# A nanobody against translation initiation factor IF-1

The target, bacterial translation initiation factor IF-1: MSKEELIEMRGKVDEVLPDSRYRVTLENGHQLVAYTGGKMRRHNIRVIAGDAVSLELSPYDLTKGRITFRHIAGRPPISPRR

The starting nanobody, numbered sequentially along its chain: QVQLQESGGGLVQAGGSLRLSCAASGNSINFLFMGWYRQAPGKEREFVASISINFRELYADSVKGRFTISRDNAKNTVYLQMNSLKPEDTAVYYCAVDVGKTSGTSGAAMYWGQGTQVTVSS

Folding the sequences together gives this model.
């Protein structure tokens, strides 16, 4: 796999689409249809409208992307307390 | 590492036209997205138009049908043809480019010009 063939970008999910697809607006304003990667599905990571995400795109098709990470607004871990 | 040179701003009467240009330089940089943002006094910077290296165009609703974005990949130059200008188009227009090498820090992947003033008189 060549690293120069993949671009990492960030965006925000606008809409959840059928078949585990998502309409995403990139930070630069361009929209694309994205899908979740295998790691995210394997770990049951849900993506909903409003989520900030990281994506991988091919420079040969900037209209499609693979969501690789969901960014969660800074929520502290739940600490056990007595 | 990326240099942006904007030109074409000025004063124009309502209904008139202007053409903005922005030349980007950087020998080994892929300018995957090039575009324009604007900021009127007292307002937040807003998106105007963007064009991908594959010539996909994107416009803010407020400028659709009046503005046309284009690019020349041989010159790494983006253009904004602004027709049917209105007083509400008055703003500083900023060129922006997005390069695709940065993983994890989108701020390092986006570069901004100094801005060019567009003033539309009624």
């Amino acid at each position: 796999m060549s690293k120069e063939e993949l671009i990492e970008m960030r965006g925000k999910v606008d809409e959840v689409l059928p078949d585990s697809r998502y309409r995403v607006t990139l930070e630069n304003g361009h929209q694309l249809v994205a899908y979740t990667g295998g790691k995210m599905r394997r770990h049951n990571i849900r993506v909903i409208a409003g989520d900030a995400v990281s994506l991988e795109l091919s420079p040969y098709d900037l209209t499609k992307g693979r969501i690789t990470f969901r960014h969660i607004a800074g929520r502290p871990p739940i600490s056990p307390r007595r | 590492q990326v240099q942006l040179q904007e030109s074409g701003g000025g004063l124009v009467q309502a209904g008139g036209s202007l053409r903005l240009s922005c030349a980007a330089s950087g020998n080994s940089i892929n300018f995957l997205f090039m575009g324009w943002y604007r900021q009127a006094p007292g307002k937040e910077r807003e998106f105007v138009a963007s064009i991908s290296i594959n010539f996909r165009e994107l416009y803010a609703d407020s400028v659709k049908g009046r503005f046309t974005i284009s690019r020349d990949n041989a010159k790494n130059t983006v253009y904004l043809q602004m027709n049917s200008l209105k007083p509400e188009d008055t703003a500083v227009y900023y060129c922006a480019v997005d390069v695709g090498k940065t993983s994890g820090t989108s701020g390092a992947a986006m570069y901004w010009g100094q801005g060019t003033q567009v003033t539309v008189s009624s």

All structures and binding changes here are predicted by computer, and none has been measured.

## Side chains of CDR1 and CDR2

With Phe33Trp in CDR1 and Ser50Asp in CDR2, the binder is expected to bind less tightly than the starting design. One change enlarges an aromatic ring and the other adds a negative charge. Neither design settles into a reliable position on the target, so there are no contacts to explain the difference. The starting design stays.

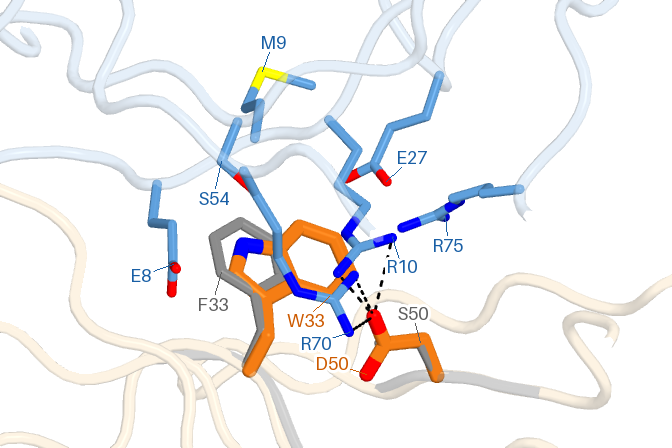
Phe33Trp and Ser50Asp near target Met9, Arg10 and Glu27, with the old binder laid onto the new pose (old side chains gray, new ones orange, target residues blue). Each close-up shows one of several predicted models, with close polar atoms joined by dashes; the text follows the consensus of the predictions, so the two can differ.

Leu58Gln, in CDR2, renders the binder more potent at binding the target, according to the model. A well-defined complex now appears, with Gln58 lying against the target's His30 and Gln31. Glutamine has an amide that can donate and accept hydrogen bonds, which probably suits these polar neighbors better than leucine's hydrocarbon. This mutant becomes the best design so far.

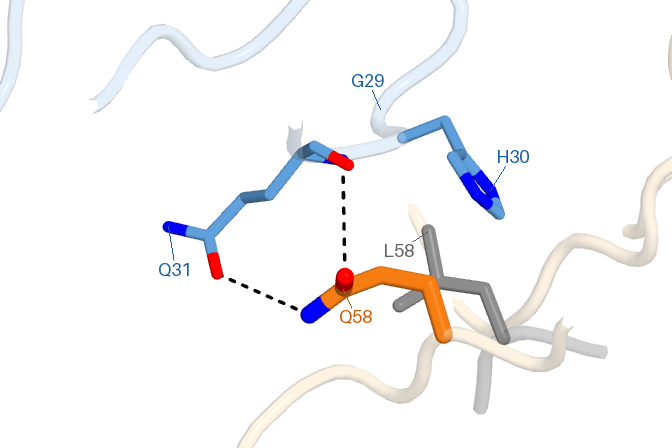
Leu58Gln beside target Gly29, His30 and Gln31.

The Phe33Leu and Ser52Lys mutant, set against the best design so far, is predicted to be a far weaker binder. Phe33 had nestled among the target's Met9, Leu26, Asn28, His30 and Leu62, while Ser52, in CDR2, only grazed His30 and Leu62. Now no dependable binding position remains. Leucine may underfill this largely hydrophobic patch, or lysine may bring unwelcome charge to its edge. Neither change is kept.

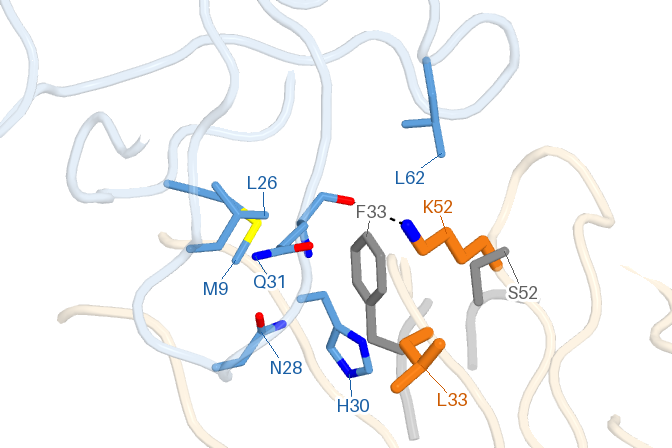
Phe33Leu and Ser52Lys with target Met9, Leu26, His30 and Leu62.

With Phe33Arg, Arg56Ser and Gly104Lys, the binder is expected to bind much less tightly. Arg56, in CDR2, had rested on the target's Thr63, and Gly104, in CDR3, had brushed its Glu8, but the mutant has no clear docking position. Burying arginine among methionine and leucine side chains is a plausible cost, although three simultaneous changes leave the cause open. All are discarded.

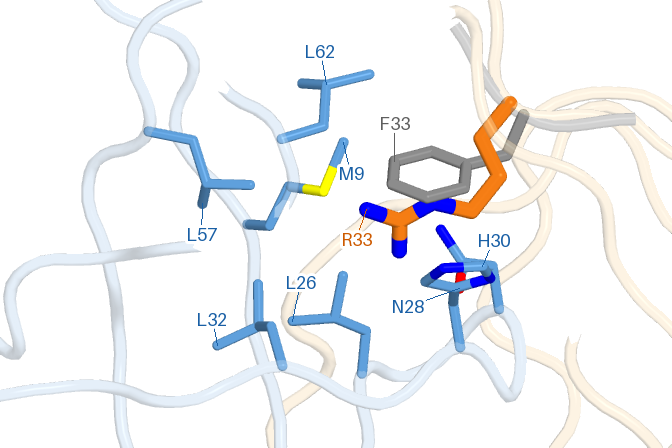
Phe33Arg near target Met9, Leu26, His30 and Leu62, with the mutant laid onto the earlier design's pose.

## The CDR loops along the target's edges

Arg56Asp and Gly107Tyr render the binder more potent in the prediction. Asp56 sits against the target's Thr63, as arginine did. In CDR3, Gly107 had no lasting contact, whereas Tyr107 lays its side chain on the target's Glu8.

The binder also shifts. Its Ser52 settles on the target's Leu62, its Asn54 hydrogen bonds to the backbone of Pro59, and its Asp98 meets Met9. In exchange, binder Phe33 leaves target Asn28, and binder Lys101 loses its packing and backbone hydrogen bond with Glu8. The new ring and the reversed charge could each contribute to the gain, and both are carried forward.

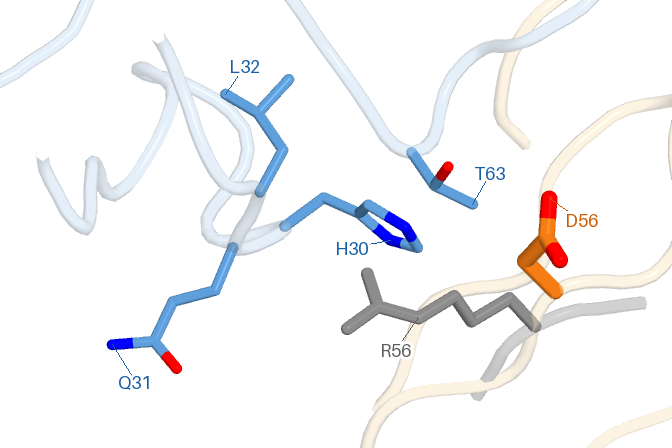
Arg56Asp beside target His30, Gln31 and Thr63.

The Leu32Phe and Asp56Trp mutant is modelled as a far weaker binder than the best design so far. The binder's Leu32, in CDR1, had fitted against the target's Ile7 and Leu62, and Asp56 against Thr63. With larger aromatic groups at both sites, the complex becomes uncertain. Crowding at either could be responsible, and both changes are dropped.

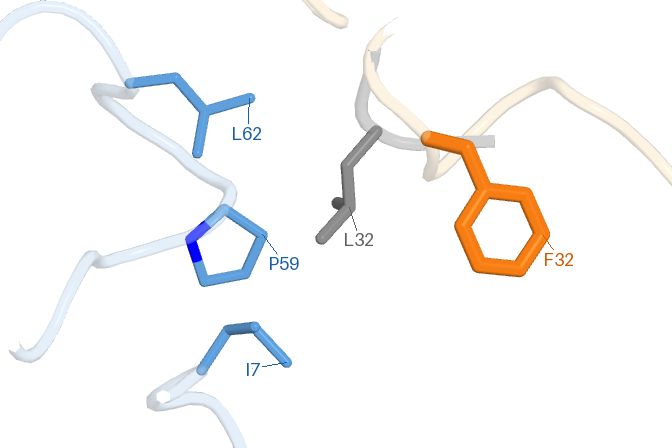
Leu32Phe near target Ile7, Pro59 and Leu62, with the mutant laid onto the earlier design's pose.

## CDR3 and its neighbors

With Ile29Val, Gly100Ala and Ser106Gly, the binder is expected to bind more tightly. Position 29, in CDR1, has no consistent target contact in either form. In CDR3, Ala100 rests on the target's Ile7, which glycine hardly reached. Gly106 keeps serine's backbone hydrogen bonding to the target's Glu8 and extends it to Leu6, where binder Thr105 now also packs. An added methyl group and a more flexible backbone may help the loop fit, though no change is tested alone. All three join the best design so far.

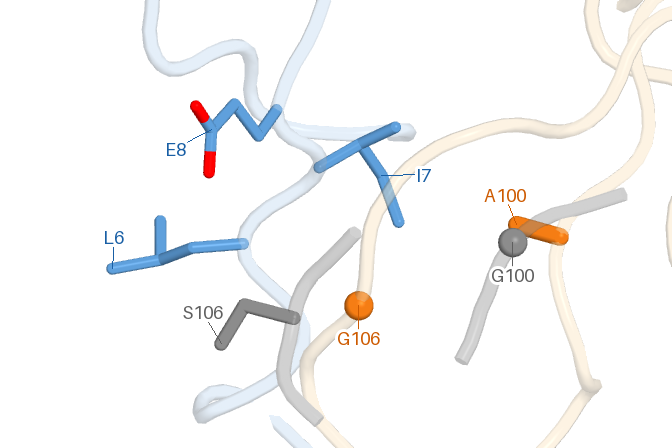
Ser106Gly and Gly100Ala along target Leu6, Ile7 and Glu8.

Ser52Tyr and Tyr107Lys are predicted to render the binder much less potent. Ser52 had been tucked against the target's Leu62, and Tyr107 against its Glu8 and Ile78; the mutant has no trustworthy placement. Tyrosine may be too large for the serine's space, and lysine lacks a flat packing surface. Any attraction between lysine and Glu8 is not enough to rescue the pair, which is set aside.

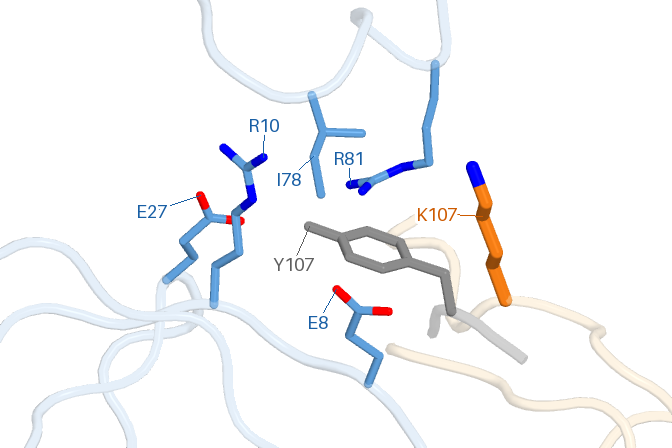
Tyr107Lys near target Glu8, Arg10 and Ile78, with the mutant laid onto the earlier design's pose.

The Met110Phe mutant, changed only in CDR3, is computed to be a far weaker binder than the best design so far. Met110 lies against the target's Asn28, while phenylalanine makes only glancing contact. A flexible methionine can probably follow this surface where a rigid ring cannot, although that contact alone hardly explains so large a loss. Methionine stays.

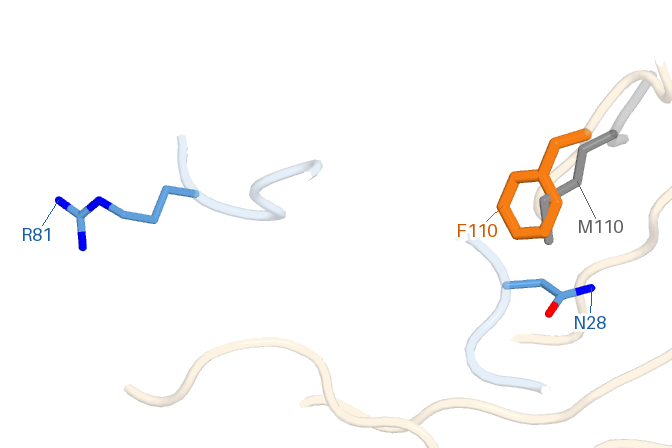
Met110Phe with target Asn28 and Arg81.

With Gly106Tyr, the binder is expected to bind less tightly. Tyr106 reaches the target's Glu4 and retains the backbone hydrogen bond to Glu8, but loses the one to Leu6. Binder Ala100 also comes away from target Ile7, and Thr105 from Leu6. The large side chain seems to displace the loop, so its new contact costs more than it brings. Glycine is retained.

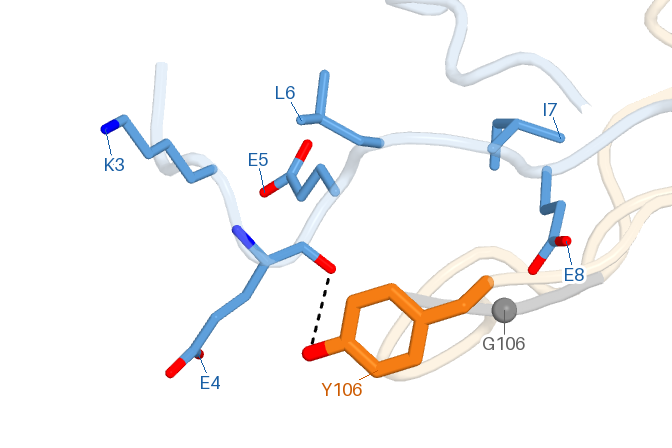
Gly106Tyr along target Glu4, Leu6, Ile7 and Glu8.

## The surface around target His30

Phe33Leu, this time alone, renders the binder much less potent in the model. Phenylalanine's contacts with the target's Met9, Leu26, His30 and Leu62 give way to a complex with no settled geometry. This change is therefore damaging even without Ser52Lys. Leucine is also hydrophobic, which suggests that the patch needs the breadth and flatness of the ring as well. Phe33 stays.

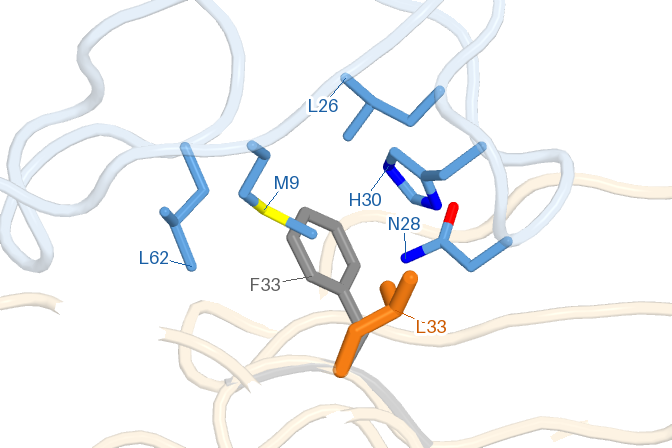
Phe33Leu among target Met9, Leu26, His30 and Leu62, with the mutant laid onto the earlier design's pose.

The Phe33Trp mutant, set against the best design so far, is a far weaker predicted binder. Again the model cannot place the binder with confidence, and the packing around the target's Met9, Leu26, His30 and Leu62 is no longer assured. Tryptophan is aromatic but larger. Taken with the leucine result, this points to a site closely matched to phenylalanine, which is kept.

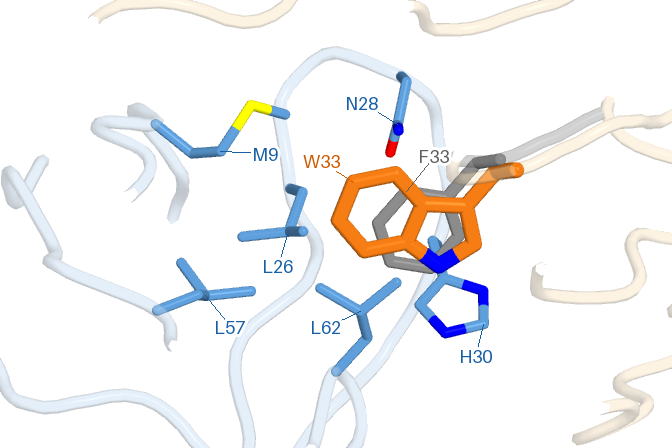
Phe33Trp among target Met9, Leu26, His30 and Leu62.

With Asp56Ser, the binder is expected to bind less tightly. Aspartate sits firmly on the target's Thr63, whereas serine only skims Thr63 and His30. The effect spreads along CDR2: binder Asn54 loses its hydrogen bond to the backbone of target Pro59, and Gln58 loses its bond to the backbone of Gln31. Aspartate may help hold the loop in shape, and it remains.

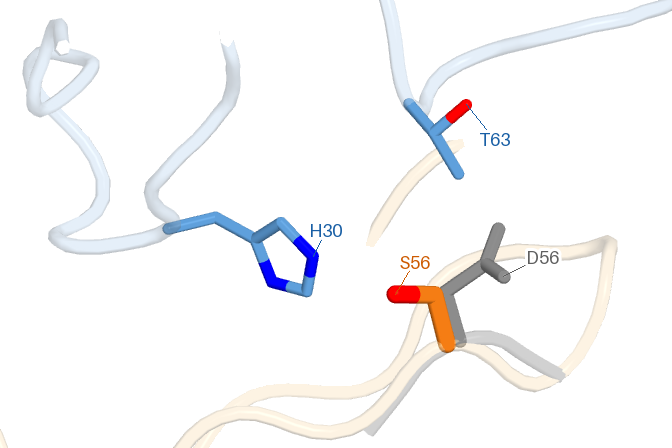
Asp56Ser beside target His30 and Thr63.

Ser50Arg and Tyr107Asn render the binder much less potent, by the model's estimate. Ser50 had packed against the target's His30 and hydrogen bonded to it, while Tyr107 touched Glu8 and Ile78. The mutant finds no convincing fit. Arginine may overfill the space beside His30, and asparagine offers much less surface than tyrosine, but their effects cannot be separated. Neither is adopted.

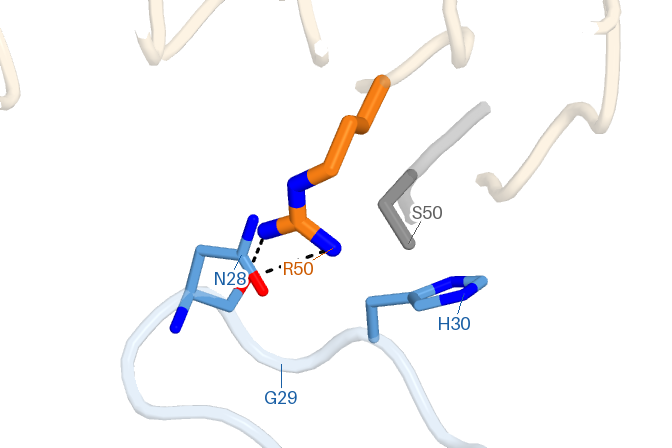
Ser50Arg beside target Asn28, Gly29 and His30.

The Asp56Gln mutant is predicted to be a weaker binder than the best design so far. Glutamine still rests on the target's Thr63, yet binder Asn54 and Gln58 lose their hydrogen bonds to the target backbone, just as with serine. Binder Ser52 also leaves target Leu62. Touching Thr63 is thus not enough. Aspartate's particular length or charge probably positions its neighbors, and it stays in place.

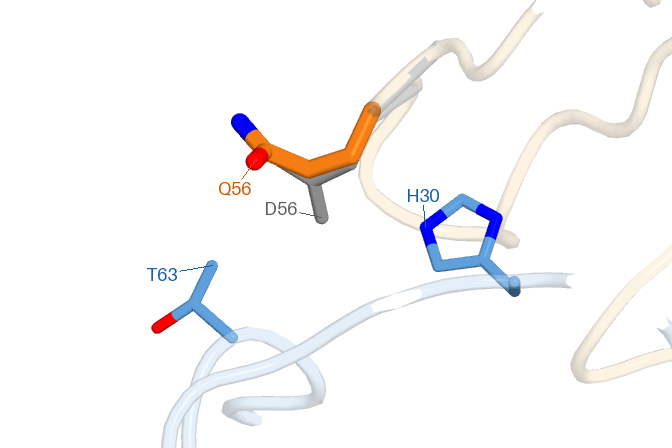
Asp56Gln beside target His30 and Thr63.

## Around target Met9 and Asn28

With Asp98Thr and Thr102Pro, both in CDR3, the binder is expected to bind more tightly. Thr98 preserves aspartate's hydrogen bond to the target's Asn28 but gives up its packing on Met9 and Asn28. Thr102 had only brushed the target's Glu5, and Pro102 has no steady contact. Binder Tyr107 now packs against target Met9 and Ser54 and hydrogen bonds to that serine.

Meanwhile, binder Thr105 leaves target Leu6, and Gly106 loses its backbone bonds to Leu6 and Glu8, so those contacts prove exchangeable. Removing a charge beside Met9 may help, or proline may stiffen the loop in a useful shape. Both changes enter the best design so far.

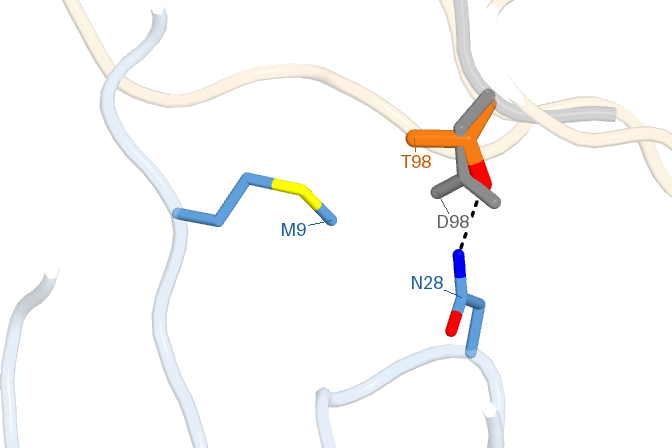
Asp98Thr beside target Met9 and Asn28.

Ser50Asn and Gly104Ser are computed to render the binder much less potent. Asn50 touches the target's His30 but trades serine's hydrogen bond with it for one to the backbone of Asn28. Ser104 loses glycine's faint contact with target Glu8. Binder Ala108 gains contact with target Met9, but Phe33 slips off Leu26 and Tyr107 no longer packs on Ser54. Either modest enlargement could be disturbing a close fit, and neither is kept.

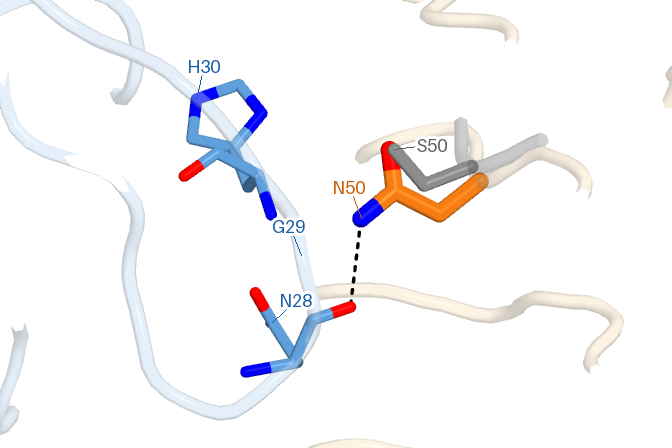
Ser50Asn beside target Asn28, Gly29 and His30.

The Phe33Leu and Asn54Trp mutant, set against the best design so far, is modelled as a far weaker binder. It replaces both the ring in the target's hydrophobic patch and the amide that hydrogen bonds to the backbone of Pro59, and no reliable complex results. Phe33Leu was already very costly alone, so this says little about tryptophan at position 54. Both changes are discarded.

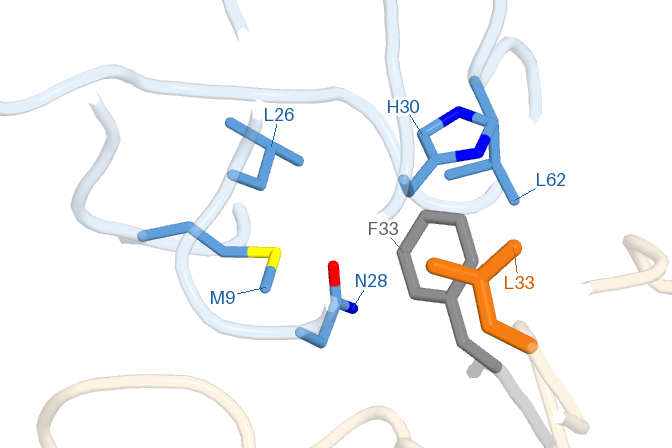
Phe33Leu among target Met9, Leu26, His30 and Leu62.

## The whole interface

The best design overall carries Ile29Val, Arg56Asp, Leu58Gln, Asp98Thr, Gly100Ala, Thr102Pro, Ser106Gly and Gly107Tyr. It has a confidently modelled interface and is predicted to bind far more tightly than the starting nanobody.

Its sequence: QVQLQESGGGLVQAGGSLRLSCAASGNSVNFLFMGWYRQAPGKEREFVASISINFDEQYADSVKGRFTISRDNAKNTVYLQMNSLKPEDTAVYYCAVTVAKPSGTGYAAMYWGQGTQVTVSS

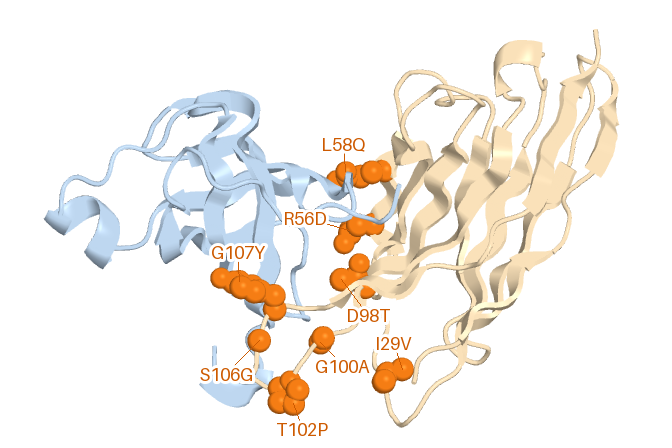
The whole final complex, with the target pale blue, the binder pale orange and the side chains that differ from the start as orange spheres.

The predictions favor a closely fitted hydrophobic center: binder Phe33 against the target's Met9, Leu26, His30 and Leu62, with binder Leu32 beside it on Ile7 and Leu62.

In CDR2, they favor polar side chains. Ser50 and Gln58 hydrogen bond to the target's His30, and Gln58 also bonds to the backbone of Gln31. Ser52 rests on target Leu62, Asn54 bonds to the backbone of Pro59, and Asp56 sits on Thr63, where it appears to steady the loop.

In CDR3, they favor a ring with a hydroxyl at 107, where tyrosine covers the target's Glu8, Met9, Arg10 and Ser54 and hydrogen bonds to Ser54. Binder Ala108 pairs its backbone with that of Glu8. The target's Asn28 takes hydrogen bonds from binder Thr98 and framework Tyr37 and packs against a flexible Met110, while framework Phe47 covers target Gly29.

The changes most clearly worth avoiding, according to the model, are leucine or tryptophan at 33, serine or glutamine at 56, tyrosine at 106 and phenylalanine at 110. Larger residues at 32, 50, 52 and 104, and loss of the ring at 107, also accompany weaker predicted binding, but only in combination with other changes, so those cautions are less certain.